A minibinder against the Pyrococcus abyssi protein PYRAB13000

The surface covered by this binder consisted of a largely nonpolar helical face, a nearby phenylalanine and an adjoining loop of charged residues. It belonged to the putative transcriptional regulatory protein PYRAB13000 from Pyrococcus abyssi.

Target sequence: MKTFLTEQQIKVLVLRAKGLKQSEIARILKTTRANVSILEKRALEKIEKARNTLLLWEQINSKVSVSVKAGEDIFTIPDRLFKEADKAGVKVPYSTAEIIAFLVEHAPIEDRLAKRDFVIFLDSKNRLRISECLINFVEEGIGND

Starting binder, 68 residues: NEILEELDELRQLIIKLISILVKIIEELERNGADPKIIKIYKEMLNEALKMISVVKRMEKEEEEKASD

All structures and binding outcomes described here were computed, and none was measured.

In the binder's first helix, Arg11 formed a salt bridge and Gln12 a hydrogen bond with target Glu105. Ile15 rested on target Ala101 and Glu105, Ile18 on target Val104, and Val22 on target Phe75, Ala97 and Ile100. Lys23 also met target Ala97, and Glu26 hydrogen-bonded to target Thr96.

In the second helix, Leu45 and Leu49 covered target Phe75, with Leu49 extending to Asp111 and Arg112 in the target's loop. Ile52 lay against target Val104, Ser53 hydrogen-bonded to target Glu110 and Asp111, and Lys56 bonded to the Val104 backbone. Each variant was made from the best design so far, called the template. Substitutions always refer to the binder, and residues numbered above 68 to the target.

The first variant carried S53D, and the binder was predicted to bind about as readily as before. Aspartate kept the serine's hydrogen bond to the backbone of target Asp111, but lost those to the acidic side chains and placed a negative charge near Glu110. A new hydrogen bond from binder Asn46 to target Arg112 may have compensated. The starting design remained the template.

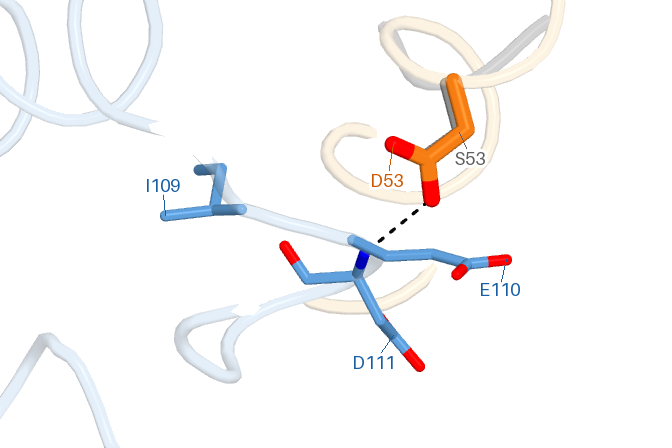
S53D near target Ile109, Glu110 and Asp111, with the old side chain in gray, the new one in orange and target residues in blue. The close-ups each come from a single predicted structure, whose polar contacts are dashed; the text follows the consensus of the predictions, so the two can differ.

Versus the template, S53K was predicted to bind worse. Lysine formed a salt bridge with target Glu110, but the serine's hydrogen bonds disappeared, and binder Ile18, Val22 and Leu49 lost contact with target Val104, Ile100 and Phe75, respectively. Fitting the long side chain may have cost more in nonpolar packing than the charge pair returned.

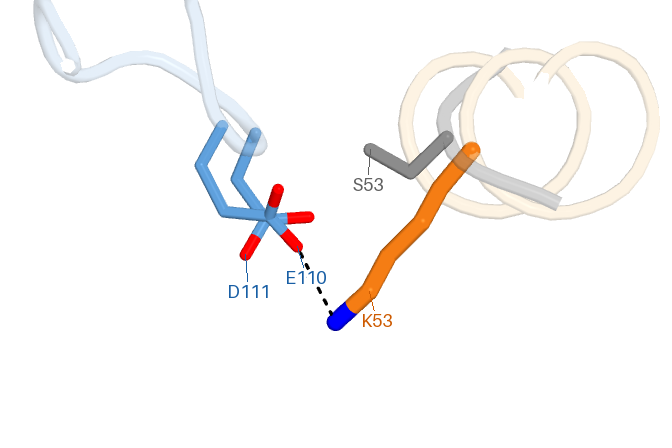
S53K beside target Glu110 and Asp111.

Under E26Y/S53Y, predicted binding was far worse. Bulky rings replaced the hydrogen-bonding partners of target Thr96 and of the acidic loop, one on each binder helix. The binder could no longer be placed reliably, so its new contacts were unknown, and neither tyrosine could be blamed individually.

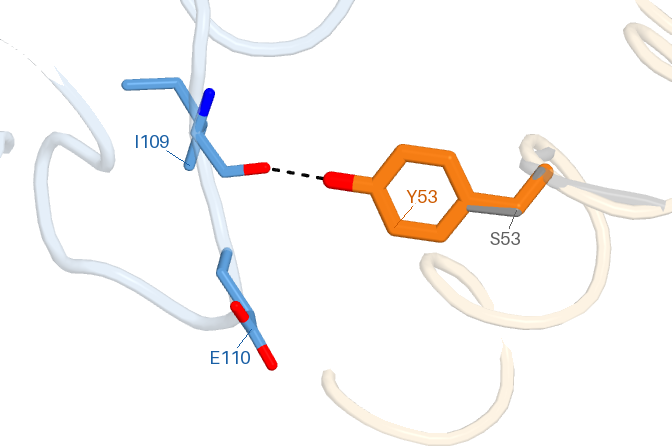
S53Y with target Ile109 and Glu110, the old binder laid onto the new pose.

The Q12K variant and the template came out about equal in modelled affinity. Gln12 had hydrogen-bonded to target Glu105, whereas lysine found no lasting partner despite its complementary charge. Some packing along the first helix also shifted. The glutamine's bond appeared dispensable, but the template stayed as it was.

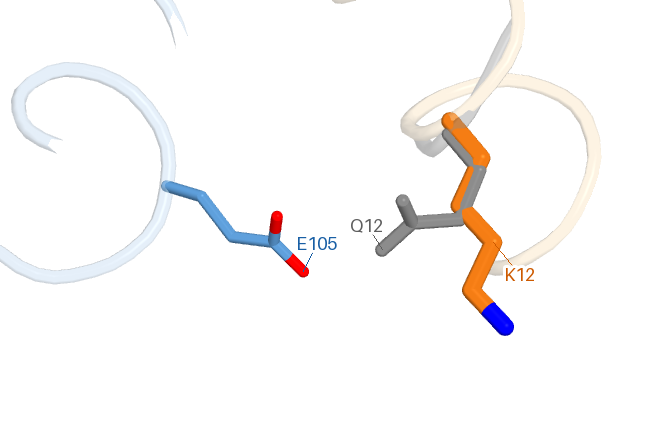
Q12K with target Glu105.

With V22T, the binder was expected to bind slightly less readily. Valine had touched target Phe75, Ala97 and Ile100, while threonine kept only Ala97, and binder Leu49 also came off Phe75. Threonine is close to valine in shape but trades a methyl for a hydroxyl, which probably suited this nonpolar patch less well.

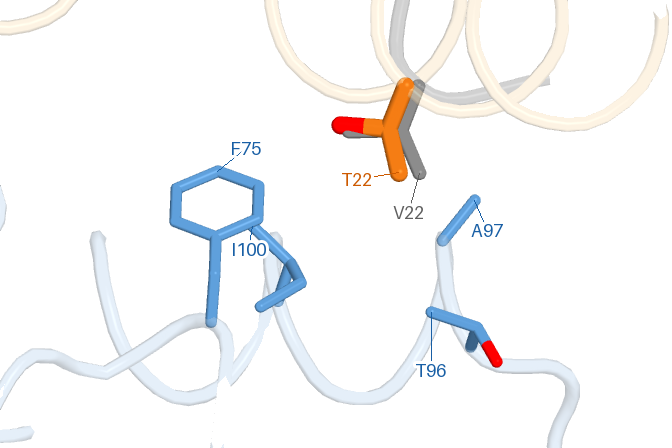
V22T among target Phe75, Thr96, Ala97 and Ile100.

Compared with the template, E6T bound slightly better in the prediction and was carried forward. Neither side chain at this position, early in the first helix, made a stable contact with the target. Elsewhere, binder Ile15 gained contact with target Val104, and Arg11 lost its salt bridge to target Glu105. These shifts did not clearly explain the gain.

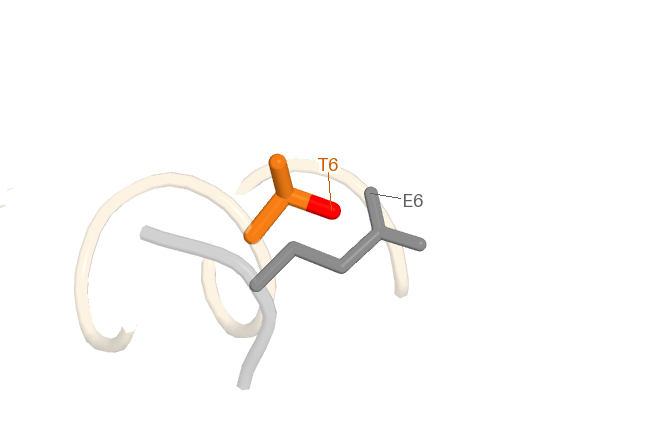
E6T, with no target residue near enough to be drawn.

Under S53T/K56H, computed binding was worse. Threonine retained hydrogen bonds to target Asp111 and leaned against Glu110. Histidine, however, only grazed target Val104, losing the bond that lysine had made to its backbone. Its shorter reach was a plausible cause, although this pair alone could not separate the two substitutions.

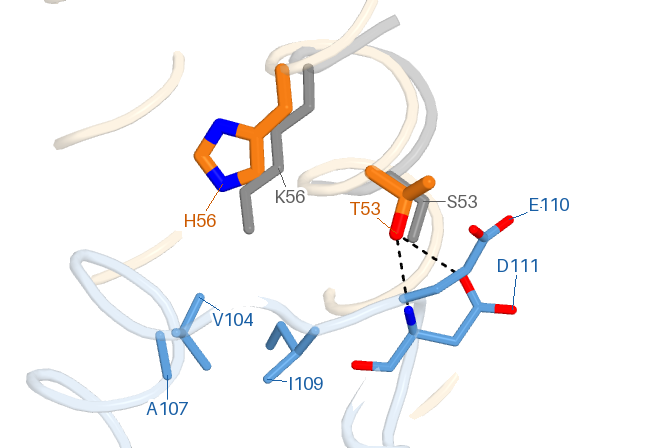
S53T/K56H with target Val104, Ala107, Ile109, Glu110 and Asp111.

Set against the template, the V22F variant was predicted to bind far more weakly. Phenylalanine met the same target residues as valine did in this template: Phe75, Thr96, Ala97 and Ile100. Yet binder Gln12 and Glu26 lost their hydrogen bonds, and Ile15 left target Val104. The large ring probably displaced the first helix, showing how a residue can keep its own neighbors while disturbing contacts several turns away.

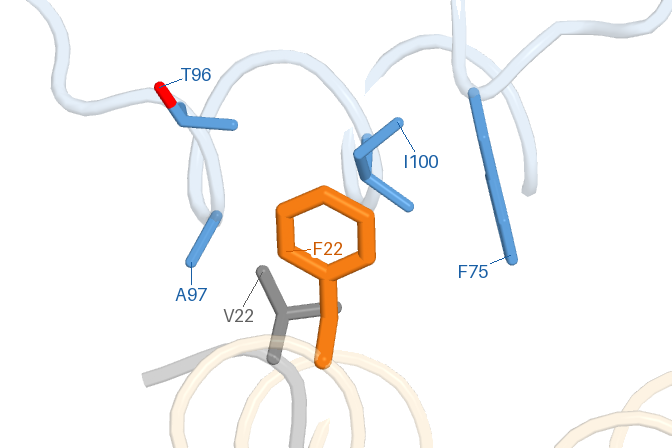
V22F among target Phe75, Thr96, Ala97 and Ile100.

Carrying S53H, the binder was modelled to bind much as before. Histidine lay against target Glu110 and gave up the serine's hydrogen bonds. Meanwhile binder Arg11 and Lys56 gained contacts with target Glu105, perhaps offsetting that loss. Hydrogen bonds from position 53 thus seemed replaceable, though the substitution was not kept.

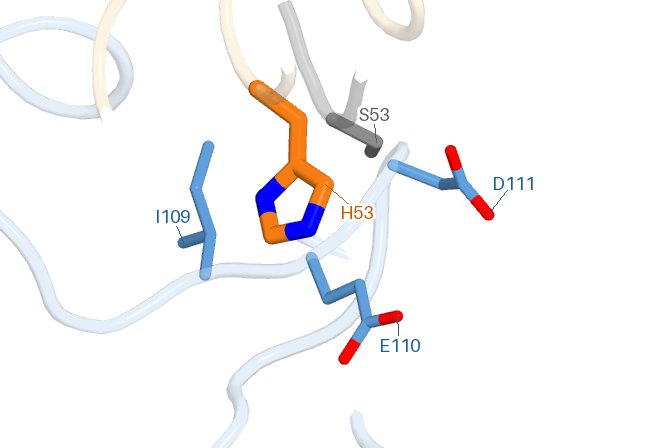
S53H beside target Ile109, Glu110 and Asp111.

Versus the template, I18W/I52W was predicted to bind far worse. Ile18 on the first helix had lightly brushed target Ile100 and Val104, and Ile52 on the second had packed against Val104. With the tryptophans, no dependable arrangement of the complex emerged. Two such large rings probably overfilled the space around Val104, but their separate effects were unknown.

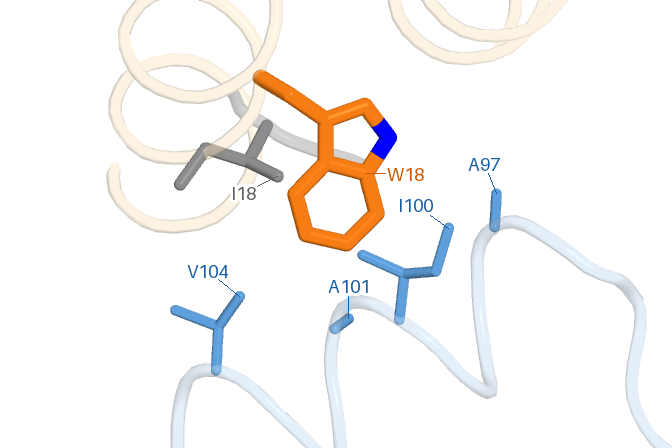
I18W with target Ala97, Ile100, Ala101 and Val104.

Under L49R/K50S, modelled binding was far worse. Leu49 had spanned target Phe75, Asp111 and Arg112, while Lys50 scarcely reached Asp111. The variant's position on the target was too uncertain to read contacts from. Arginine would have put a positive charge on a nonpolar contact next to target Arg112, a likely penalty, though the serine might also have contributed.

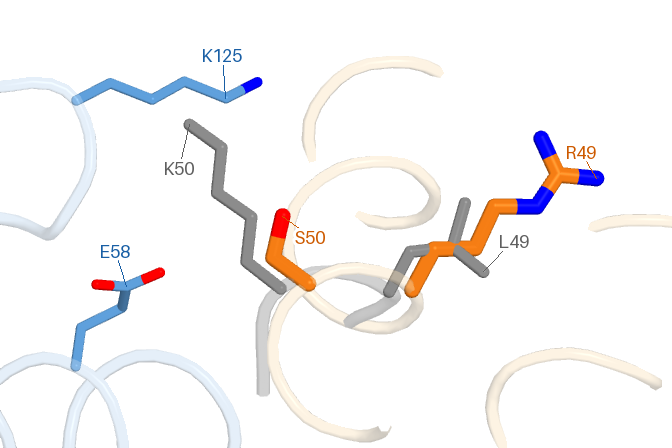
L49R/K50S with target Glu58 and Lys125, the old binder laid onto the new pose.

The S19I/L45M variant had weaker predicted binding than the template. On the first helix, Ser19 had only skimmed target Ala97 and Ala101. Isoleucine settled onto Ala101, but binder Ile15 lost that same contact and Gln12 lost its bond to target Glu105, which suggested crowding. On the second helix, methionine covered target Phe75 as leucine had. Either substitution could have carried the cost.

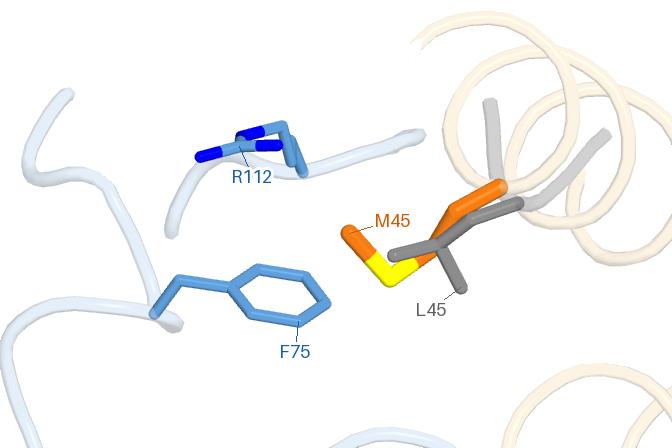
L45M beside target Phe75 and Arg112.

With S19A/N46E, the binder was predicted to bind more readily, and this variant became the template. Asn46 on the second helix had hardly reached target Arg112, whereas glutamate packed against it and formed a salt bridge. Ala19 kept the serine's light touch on target Ala97 and Ala101. The charge pair was the visible gain, but alanine also favors helix formation, so the credit belonged to the two together.

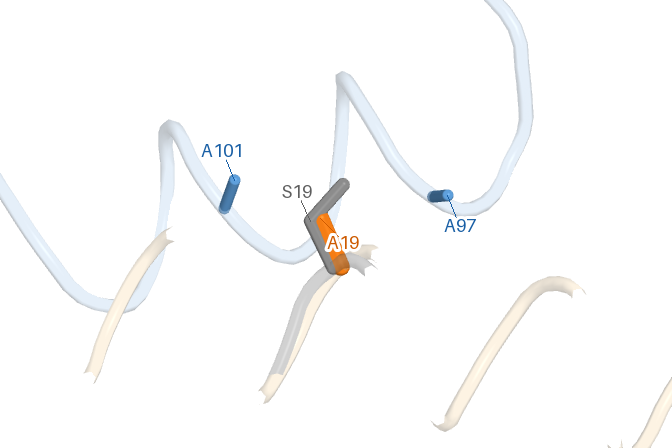
S19A facing target Ala97 and Ala101.

Relative to this template, I18V/L45M was computed to bind worse. Ile18 had here been in contact with target Val104, and the shorter valine merely grazed Ile100. Met45 again stayed on target Phe75. Both variants containing L45M had fared worse, possibly because flexible methionine is costlier to hold in place than leucine, but neither tested it alone.

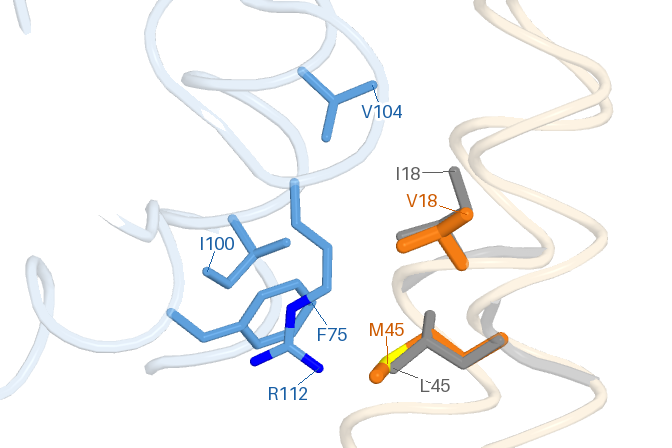
I18V/L45M with target Phe75, Ile100, Val104 and Arg112.

Under S53T alone, predicted binding was slightly better, and the substitution joined the template. Threonine preserved the hydrogen bonds to the side chain and backbone of target Asp111, and exchanged the bond to Glu110 for packing. Its extra methyl group probably improved the fit while leaving a hydroxyl available. This also pointed to K56H as the liability in the earlier pair, although the template had changed in between.

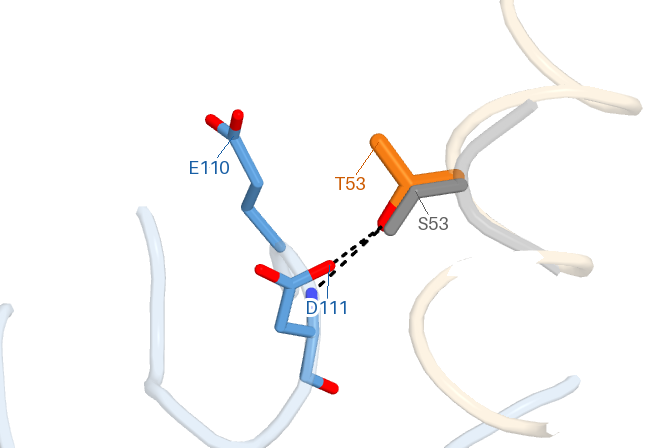
S53T beside target Glu110 and Asp111.

Next to the template, the K56M variant was expected to bind far more weakly. Methionine lay against target Glu105 but had no amino group to donate a hydrogen bond to the Val104 backbone. Binder Thr53 also lost its bond to the target Asp111 backbone, Gln12 its bond to Glu105, and Val22 its contact with Ile100. Gains elsewhere, including the Arg11 salt bridge, did not make up the difference. Lys56 therefore seemed to anchor this end of the interface.

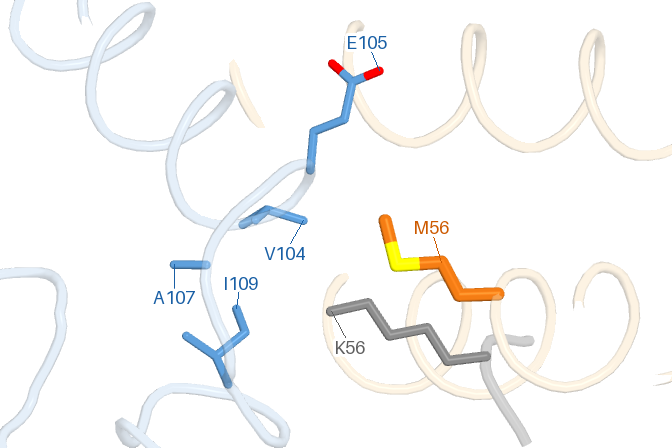
K56M with target Val104, Glu105, Ala107 and Ile109.

Given Q12K/M51L, the binder was predicted to bind about as before. Position 12 lost its hydrogen bond to target Glu105, while binder Arg11 regained a salt bridge there and Val22 slipped off target Ile100. Position 51 on the second helix had no lasting target contact as either methionine or leucine. The template was retained.

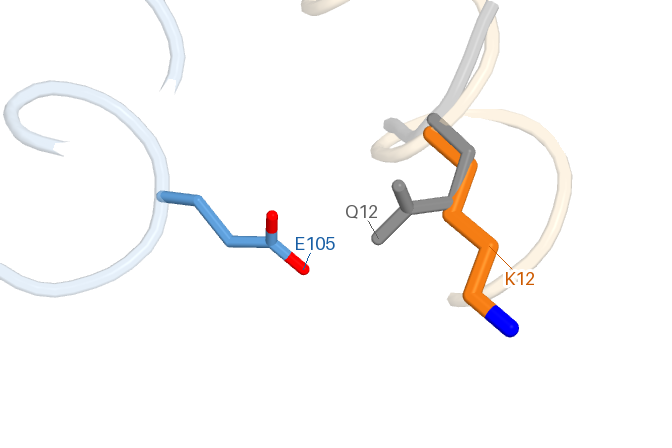
Q12K, from the Q12K/M51L variant, with target Glu105.

Versus the same template, Q12K alone bound about equally well in the model and was not adopted. Once more target Glu105 exchanged the hydrogen bond from binder Gln12 for a salt bridge from Arg11, apparently an even trade. The matching outcomes suggested that M51L had also made little difference.

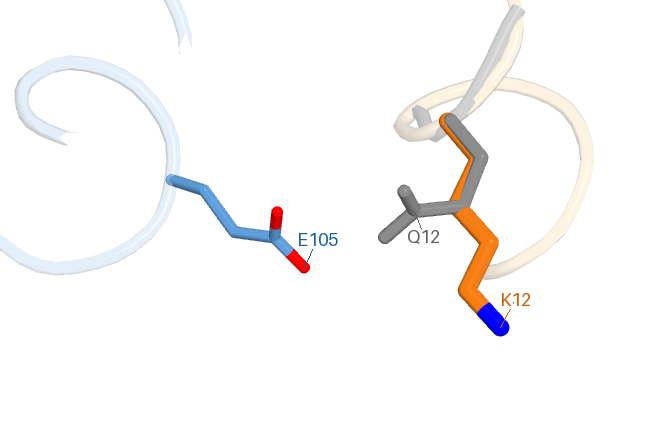
The single substitution Q12K with target Glu105.

Under Q12K/I52V, computed binding was slightly better, and both substitutions were kept. Lys12 only brushed target Glu105, with Arg11 again supplying the salt bridge, and valine rested on target Val104 as isoleucine had. Since Q12K alone had been neutral on this template, the gain probably came from I52V, at least alongside Lys12. The smaller side chain may have seated more comfortably, though the contacts did not show why.

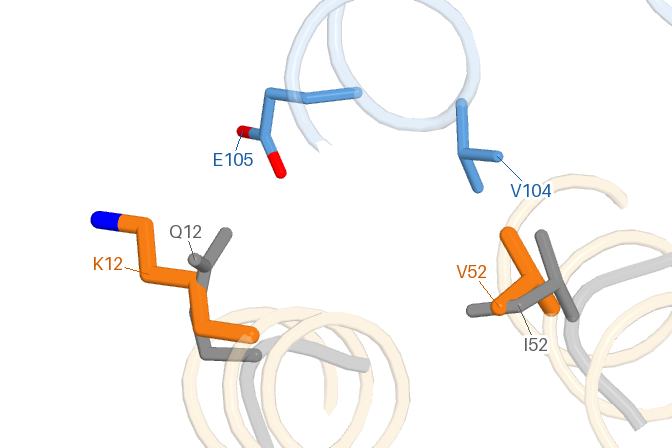
Q12K/I52V with target Val104 and Glu105.

That variant was the best design overall. It carried E6T/Q12K/S19A/N46E/I52V/S53T, and these mostly small steps added up to far better predicted binding than the start, with a confidently modelled interface.

Final binder: NEILETLDELRKLIIKLIAILVKIIEELERNGADPKIIKIYKEMLEEALKMVTVVKRMEKEEEEKASD

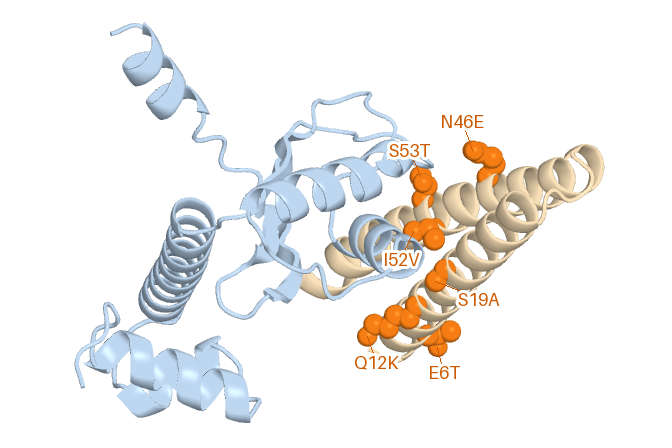
The whole final complex, with the target in pale blue, the binder in pale orange and side chains that differ from the start as orange spheres.

Against this target, the predictions favored a center of moderately sized aliphatic side chains. On the binder, this meant Val22 against target Phe75, Ala97 and Ile100, Leu45 and Leu49 over Phe75, and Ile15 and Val52 around Val104, with isoleucine retained at 18 and a small residue at 19. Around that center they favored well-placed polar groups: Lys56 bonding to the target's Val104 backbone, Thr53 to Asp111 and Glu26 to Thr96, with Glu46, introduced together with Ala19, paired to target Arg112. Target Glu105 was served about equally by binder Arg11 or Gln12.

The predictions disfavored a large ring at binder position 22 and, mildly, a polar group there. They also went against lysine at 53 and replacement of Lys56. The paired tryptophans at 18 and 52, the paired tyrosines at 26 and 53, and arginine at 49 with serine at 50 were all combinations to avoid, since each left the modelled binder without a reliable seat on the target.